# Reshaping a nanobody against chorismate mutase

The surface this nanobody covered was mostly helical, with a loop at its edge and charged side chains scattered among hydrophobic ones. It belonged to chorismate mutase from a BD1-7 clade bacterium.

The target sequence: MSTSIFAVTRCPVDTLLVSDSTRYVYLKPTRLRLLMIVTMLFFPCSSWASEWSGVFSLMHQRLGWMQAVAVDKAHAHKPIEDIARETKVLASSVASAQKAGLDAESTRHFFQTQIAVAKAIQYRWMAEYVVSGAPKSEYSLQKDIRPKLIDLGHSMVASIAVALSQEGALTAQDLTAFENTLSLPMLHDGDKKALFESLRAIRLQDHR

The starting nanobody: EVQLVESGGGLVQAGGSLRLSCVASGITSEDNNLAWYRQPPGNERDWVATIAYGLTEEADSVKGRFTVSRDNAKNTLYLQMNSLEPEDTATYYCWDKYSDIWGQGTLVTVSS

Structure prediction before any mutation:
């Protein structure tokens, strides 16, 4: 298992002050500087990106497969919507979230939103393919795509739990970074906002 | 160290059933992406079925006849094969996507 890794991060050390060997320039403790120091202590050096930026990247990767899904379904003449499968995927995702310490209902809402956006992207591609024809399929839905989607979805759950535990909930200031990361064809601004708000609503379990 | 050991192959008449087992050792997660592949005589290895996180996929050629399942307590992957046809004759392999490790295979021969 090489780096596992989101490869991902560089080490931002710009908050450290260099002083002579016998004295240190003390840092004024501010919440911003304290947060950066704590982040550097717990985060791999390969990237200085936050734990939340890793979550955004996993969402981008998973949604990025939706064009390949649409191509496969177009050639196979299969419907975009598959309620029975979607119900199972949702249940599997929520079960994984509960094992990771996330609240079941807020997590269910997020995955429902992600499934809805994934279908919207597929329908938009299918509308284009009615006119242009679908490109050559490079991947099988059952063999190649769905196993990858499952892995990404469960990695996403694990990453959300870590991000909430280490960094706390997203705030409105994170929206721009989220939208920039989720830059994909057929993913509309309204979709990004719905995804962001449902992601921001995810809570850790009540430990009572 | 991941190790996969298949069993349950043999000779069966067309229309019959077999259940293959793949005992997995060294796998640390009950959620591993595990699959069955088969290699017919003189042909390339074909995907048969996959299970991950309780979700299953089967190839169209075996859909409705084969069922993949997993017993997490025994760390064992199963392939239930019903209504076997001579075209199902192959060496059947299990595969762990995470480690990219294959089992040694178990031969299934379906006579007409």
């Amino acid at each position: 298992m090489s780096t596992s890794i989101f490869a991902v991060t560089r080490c931002p050390v710009d908050t450290l002050l260099v002083s002579d060997s016998t004295r240190y320039v003390y840092l004024k403790p501010t919440r911003l500087r304290l947060l950066m120091i704590v982040t550097m202590l717990f985060f791999p050096c390969s990237s200085w990106a936050s734990e939340w930026s890793g979550v955004f990247s996993l969402m981008h990767q998973r949604l990025g497969w939706m064009q390949a899904v649409a191509v496969d379904k177009a050639h196979a003449h299969k419907p975009i919507e598959d309620i029975a499968r979607e119900t199972k995927v949702l249940a599997s995702s929520v079960a994984s979230a509960q094992k990771a310490g996330l609240d079941a209902e807020s997590t269910r809402h997020f995955f429902q939103t992600q499934i809805a956006v994934a279908k919207a992207i597929q329908y938009r591609w299918m509308a284009e393919y009615v006119v242009s024809g679908a490109p050559k399929s490079e991947y099988s839905l059952q063999k190649d795509i769905r196993p990858k989607l499952i892995d990404l979805g469960h990695s996403m759950v694990a990453s959300i739990a870590v991000a909430l535990s280490q960094e706390g909930a997203l705030t409105a200031q994170d929206l721009t970074a989220f939208e920039n990361t989720l830059s994909l064809p057929m993913l509309h601004d309204g979709d990004k906002k719905a995804l962001f708000e449902s992601l921001r609503a995810i809570r850790l379990q009540d430990h009572r | 160290e991941v190790q996969l050991v298949e069993s349950g192959g043999g000779l069966v008449q067309a229309g019959g059933s077999l259940r293959l087992s793949c005992v997995a050792s060294g796998i640390t997660s009950e959620d591993n992406n595990l699959a069955w592949y088969r290699q017919p005589p003189g042909n390339e290895r074909d995907w048969v079925a996959t299970i991950a996180y309780g979700l299953t996929e089967e190839a169209d050629s075996v859909k409705g006849r084969f069922t993949v399942s997993r017993d997490n307590a025994k760390n064992t992957l199963y392939l239930q094969m019903n209504s076997l046809e001579p075209e199902d004759t192959a060496t059947y392999y299990c595969w762990d996507k995470y480690s990219d490790i294959w089992g040694q295979g178990t031969l299934v021969t379906v006579s007409s």

All structures and binding outcomes here were computed, not measured. Numbering runs sequentially along each chain, rather than by an antibody scheme.

At the start, the binder's CDR2 supplied most contacts. Tyr53 and Leu55 lay against the target's Ile150, while Glu57 paired with the target's Arg85 and Arg146. Every replacement that follows was in the binder.

## Asparagine 33 to arginine

Applied to the starting design, this CDR1 replacement was predicted to be binding-neutral. Asn33 had only grazed the target's Pro147 and Asp151. Arginine packed on the proline, hydrogen-bonded to its backbone and formed a salt bridge with the aspartate. The cost of desolvating a charge may have cancelled those gains.

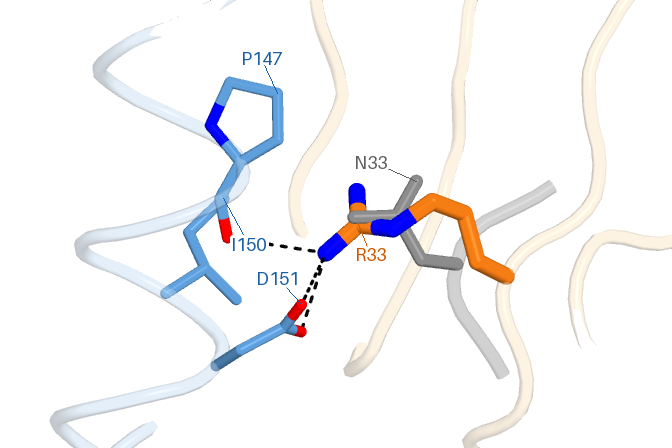
Asparagine 33 to arginine beside Pro147, Ile150 and Asp151, with the old side chain gray, the new one orange and target residues blue. These views use one predicted model apiece and draw its polar contacts as dashes; the text goes by what most predictions agree on, which may be fewer bonds.

## Tyrosine 53 to arginine

Bearing this replacement, the binder was predicted to bind far less strongly. Tyr53 had packed against the target's Ile150 and His154, with a backbone hydrogen bond to Ser92. The mutant could not be placed reliably, perhaps because a flexible, charged chain substituted poorly for a ring.

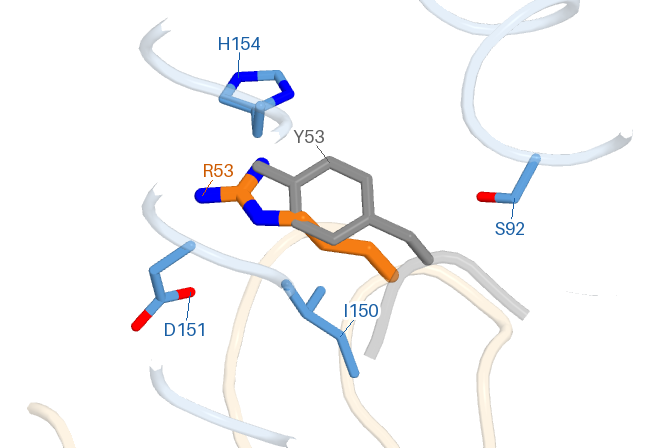
Tyrosine 53 to arginine near the target's Ser92, Ile150, Asp151 and His154.

## Leucine 55 to isoleucine

With this change, the modelled hold was neither tighter nor looser. Leucine had touched the target's Lys88, Val89, Ser92 and Ile150. Isoleucine, equally hydrophobic, kept all but Lys88, which apparently sufficed. Leucine stayed.

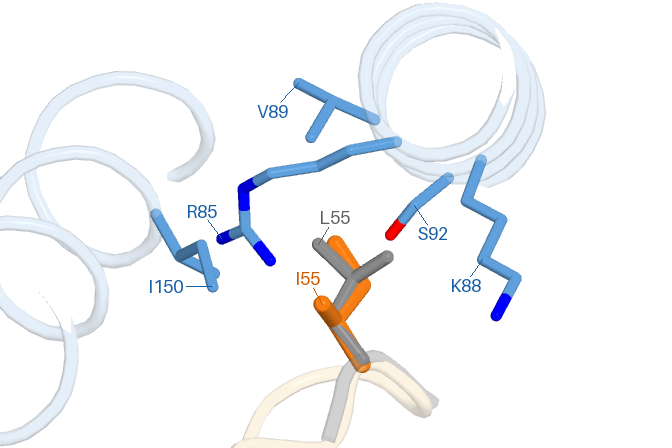
Leucine 55 to isoleucine among the target's Arg85, Lys88, Val89, Ser92 and Ile150.

## Asparagine 33 to isoleucine

The predicted effect was an improvement, making this the best design so far. Isoleucine packed on the target's Pro147 and Asp151, which asparagine had merely brushed, and the binder's Thr50 and Ala52 also settled against Pro147. Nonpolar packing seemingly outweighed losing Tyr53's bond to the target's Ser92 and the salt bridge from the binder's Lys97 to Asp151.

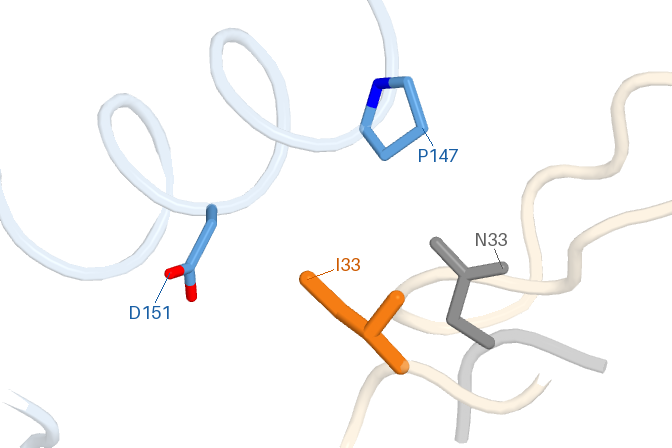
Asparagine 33 to isoleucine beside the target's Pro147 and Asp151.

## Tyrosine 98 to histidine

Relative to the best design so far, this mutant was predicted to bind worse. Neither ring made lasting target contact from this CDR3 position. The binder's Ala52 slipped off the target's Pro147, so the effect may have been indirect.

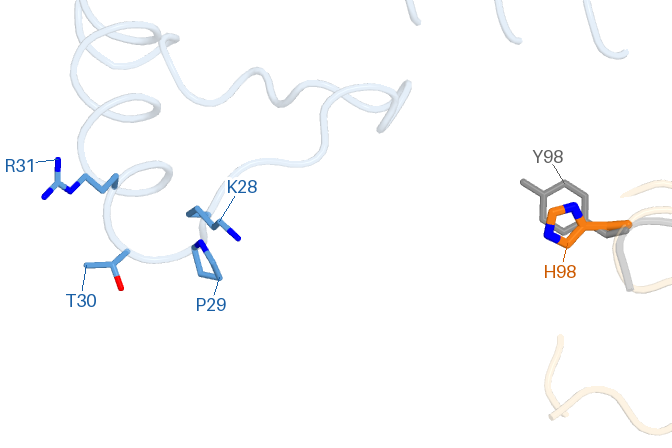
Tyrosine 98 to histidine, with the target's Lys28, Pro29, Thr30 and Arg31.

## Glutamate 30 to aspartate

This CDR1 replacement left the computed interaction essentially alone. Neither acid steadily engaged the target, so shortening the chain presumably mattered little. Glutamate was retained.

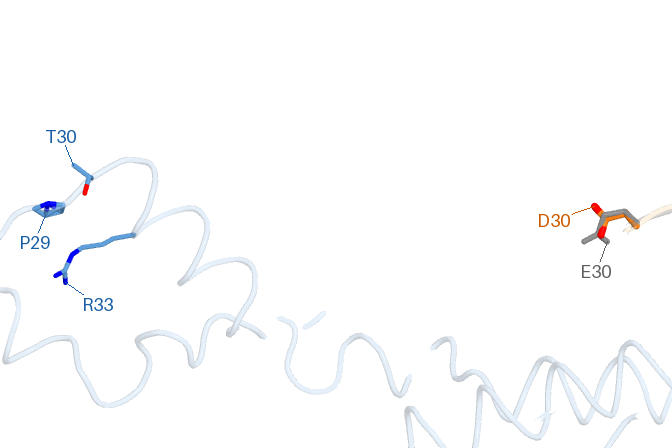
Glutamate 30 to aspartate, with the target's Pro29, Thr30 and Arg33.

## Glutamate 30 to histidine and tyrosine 53 to leucine

Applied together, these replacements strongly disfavored predicted binding. His30 just reached the target's Lys99. Tyr53 had packed on the target's Ile150, Asp151 and His154 and hydrogen-bonded to Asp151; leucine kept only Ile150, while restoring the backbone bond to Ser92. The binder's Asp31 gained His154, but Thr50 and Ala52 left Pro147, and Thr56 lost its bond to the target's Arg85. Losing the ring was a plausible cause, though this mutant did not isolate it.

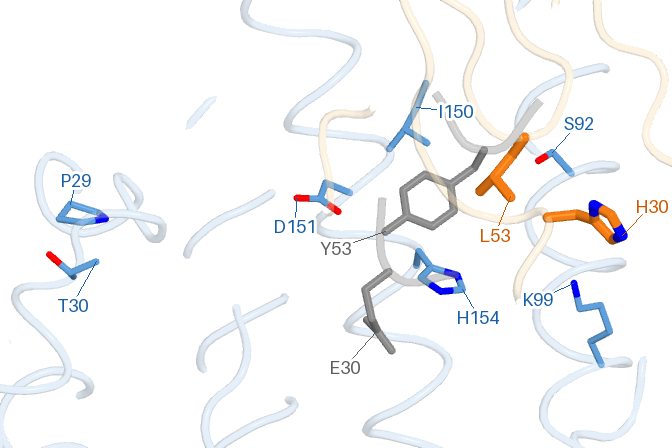
Glutamate 30 to histidine and tyrosine 53 to leucine, with target residues including Ser92, Lys99, Ile150, Asp151 and His154.

## Serine 99 to asparagine

Carrying this CDR3 replacement, the binder was expected to bind less strongly. Neither side chain held on to the target. The binder's Ala52 again left the target's Pro147, but the contacts explained little else.

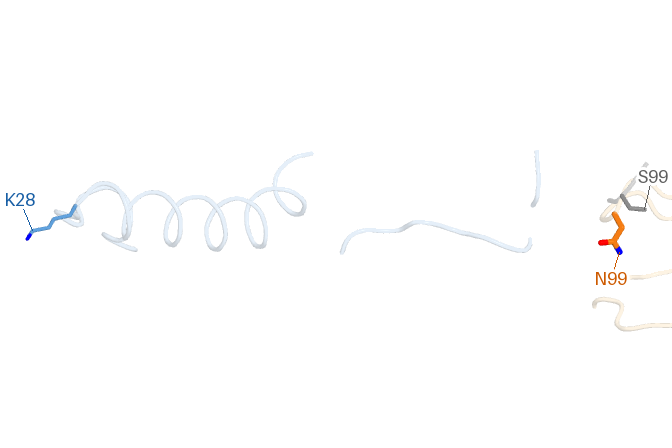
Serine 99 to asparagine, with the target's Lys28.

## Alanine 52 to glycine and lysine 97 to methionine

With this pair, the modelled hold was tighter, and both were carried forward. Alanine had packed on the target's Pro147 and Ile150, whereas glycine only skimmed Ile150. In CDR3, methionine lay on Pro147 and Asp151, where lysine no longer made stable contact.

The binder's Ile33 now reached Ile150, Tyr53 traded Asp151 for its backbone bond to Ser92, and Glu57 hydrogen-bonded to the target's Gln142, though Thr50 left Pro147. Extra room and extra nonpolar surface could each have helped.

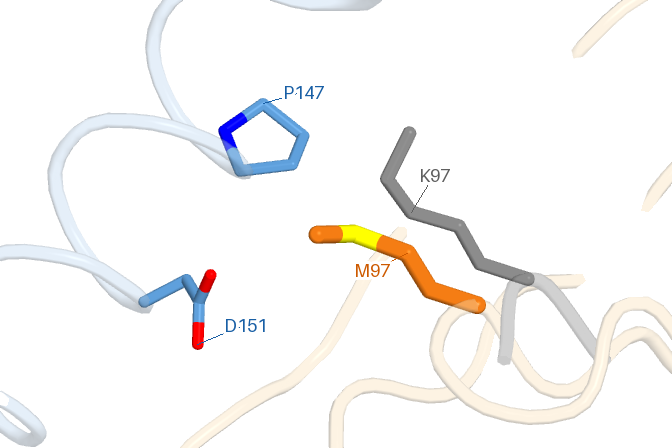
Lysine 97 to methionine beside the target's Pro147 and Asp151.

## Tyrosine 53 to histidine and methionine 97 to leucine

Judged against the best design so far, the effect was a large reduction in predicted binding. Histidine preserved tyrosine's contacts with the target's Ser92, Ile150 and His154, while leucine lost methionine's packing on Pro147 and Asp151. The shorter reach at 97, the smaller ring at 53, or both might have been responsible.

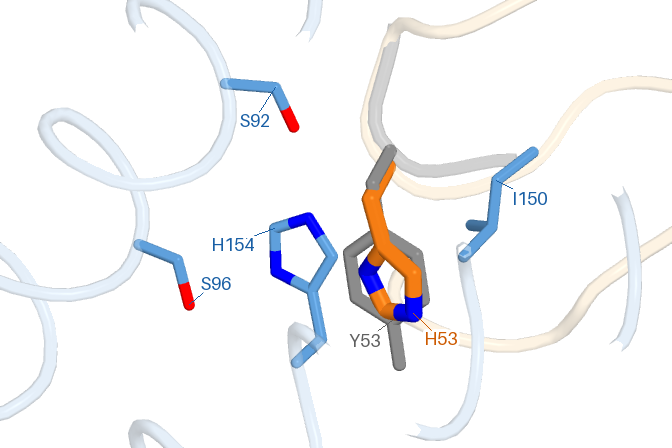
Tyrosine 53 to histidine near the target's Ser92, Ser96, Ile150 and His154.

## Glycine 52 to phenylalanine

This mutant was predicted to bind far worse. Where glycine had hardly met the target, phenylalanine packed on its Ser92, Ile150 and His154, and the binder's Asp31 gained hydrogen bonds to Ser96 and His154. But Tyr53 lost Ser92 and Ile150, and Ile33 lost Pro147. The new ring seemed to have displaced its neighbors.

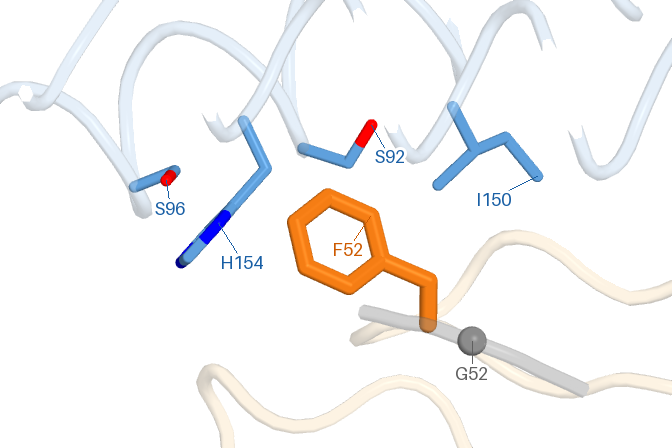
Glycine 52 to phenylalanine among the target's Ser92, Ser96, Ile150 and His154.

## Isoleucine 33 to asparagine

The thing to know about this reversion is that it greatly weakened the computed interaction. Isoleucine had spanned the target's Pro147, Ile150 and Asp151; asparagine kept only Pro147, adding a hydrogen bond to its backbone. The binder's Thr50 regained that proline, while Glu57 lost its bond to Gln142. Again, nonpolar coverage appeared to be worth more than a polar bond.

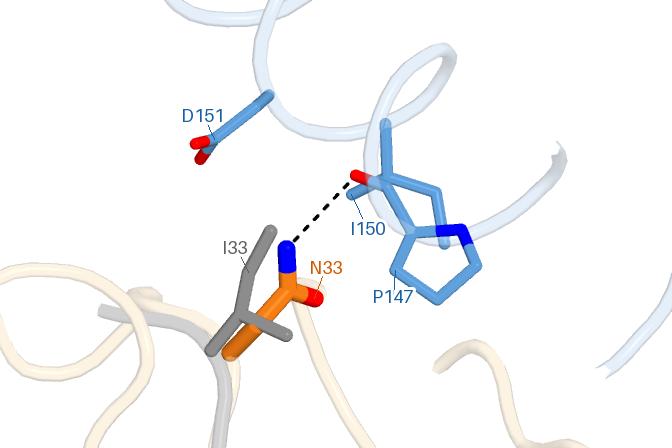
Isoleucine 33 to asparagine beside the target's Pro147, Ile150 and Asp151.

## Isoleucine 33 to leucine and threonine 56 to serine

Applied to the best design so far, this pair disfavored binding in the model. Leucine touched the same target residues as isoleucine. In CDR2, Thr56's backbone bond to the target's Arg85 faded to a glancing contact with serine, and Glu57's bond to Gln142 disappeared. Both replacements removed a beta branch, possibly loosening the loops, but their effects could not be separated.

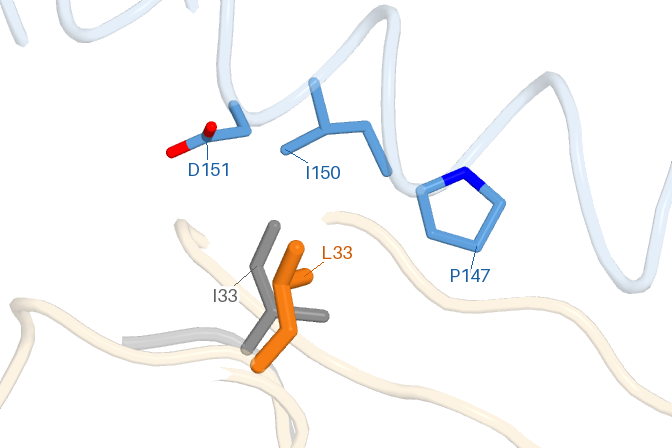
Isoleucine 33 to leucine beside the target's Pro147, Ile150 and Asp151.

## Leucine 55 to arginine

With arginine here, the binder was expected to bind much less strongly, and no trustworthy complex emerged. Leucine had nestled against the target's Val89 and Ile150. A positive charge probably suited neither those hydrophobic residues nor the nearby Arg85 and Lys88.

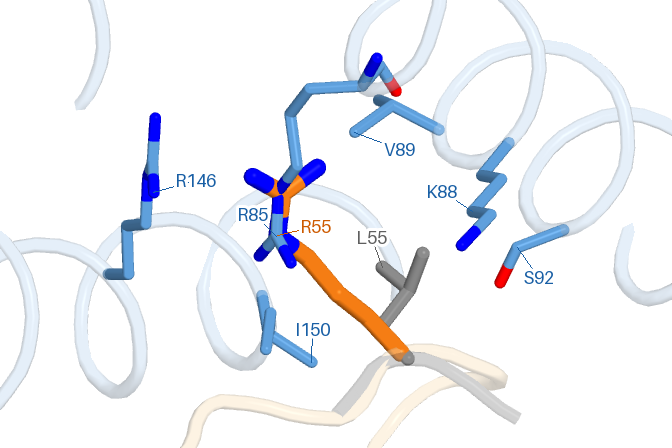
Leucine 55 to arginine, laid onto the earlier design's pose, with the target's Arg85, Lys88, Val89, Ser92, Arg146 and Ile150.

## Isoleucine 33 to aspartate

This change made the predicted hold far looser, leaving the binding position uncertain. Isoleucine had covered the target's Pro147, Ile150 and Asp151. Aspartate would likely have sacrificed that packing and repelled Asp151.

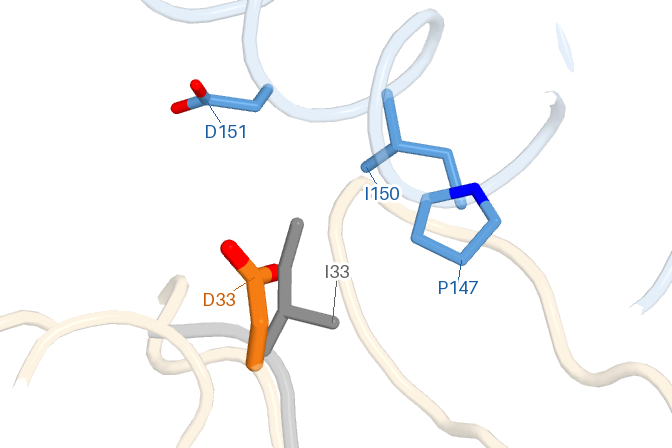
Isoleucine 33 to aspartate, laid onto the earlier design's pose, with the target's Pro147, Ile150 and Asp151.

## Glutamate 57 to aspartate

The effect on computed binding was an improvement, and the replacement was kept. Aspartate maintained the salt bridges to the target's Arg85 and Arg146 and the packing on Gln142, but gave up the Gln142 hydrogen bond and the packing on Arg146. The contacts alone did not explain the gain; perhaps the shorter chain lost less freedom on binding.

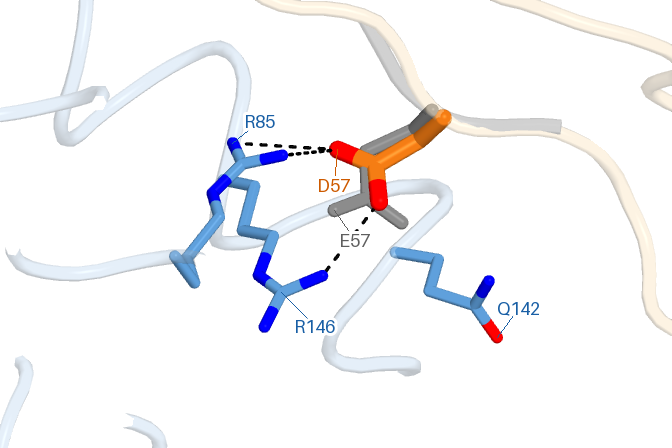
Glutamate 57 to aspartate beside the target's Arg85, Gln142 and Arg146.

## Leucine 55 to lysine

Relative to the best design so far, this mutant was predicted to bind far worse. Leucine's packing on the target's Lys88, Val89, Ser92 and Ile150 gave way to no dependable arrangement. As with arginine, positive charge seemed unwelcome here.

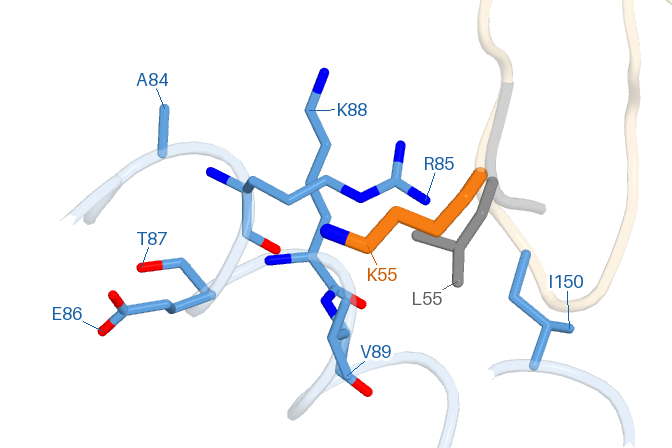
Leucine 55 to lysine, laid onto the earlier design's pose, with target residues including Arg85, Lys88, Val89 and Ile150.

## The final design and the target's preferences

The best design overall combined Ile33, Gly52, Asp57 and Met97: EVQLVESGGGLVQAGGSLRLSCVASGITSEDNILAWYRQPPGNERDWVATIGYGLTDEADSVKGRFTVSRDNAKNTLYLQMNSLEPEDTATYYCWDMYSDIWGQGTLVTVSS

It was predicted to bind far better than the start, with a confidently modelled interface.

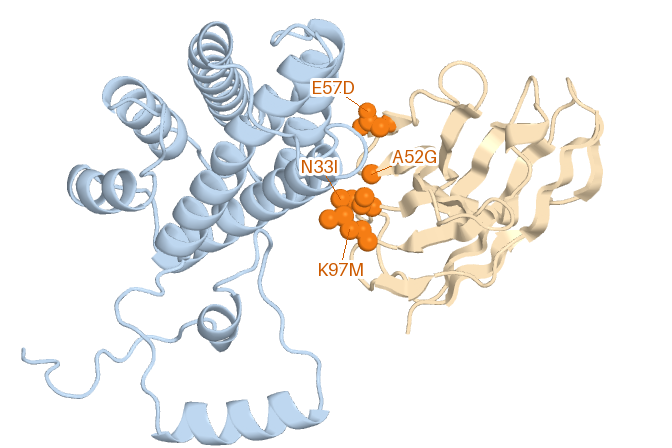
The final complex, with the target pale blue, the binder pale orange and side chains differing from the start as orange spheres.

The predictions favored nonpolar cover for the target's Pro147 and Ile150: isoleucine at binder position 33, tyrosine at 53, leucine or isoleucine at 55, and methionine at 97 together with glycine at 52. They favored a short acid at 57, facing the target's Arg85 and Arg146. Around that core, the binder's Trp47 packed on Gln142 and Lys143, Glu30 paired with Lys99, and the backbones of Thr56 and Glu58 bonded to Arg85 and Gln142, respectively.

They disfavored positive charge at binder positions 53 and 55, a bulky ring at 52, and asparagine or aspartate at 33. Tyr98 and Ser99 were best left in place, even without steady target contacts.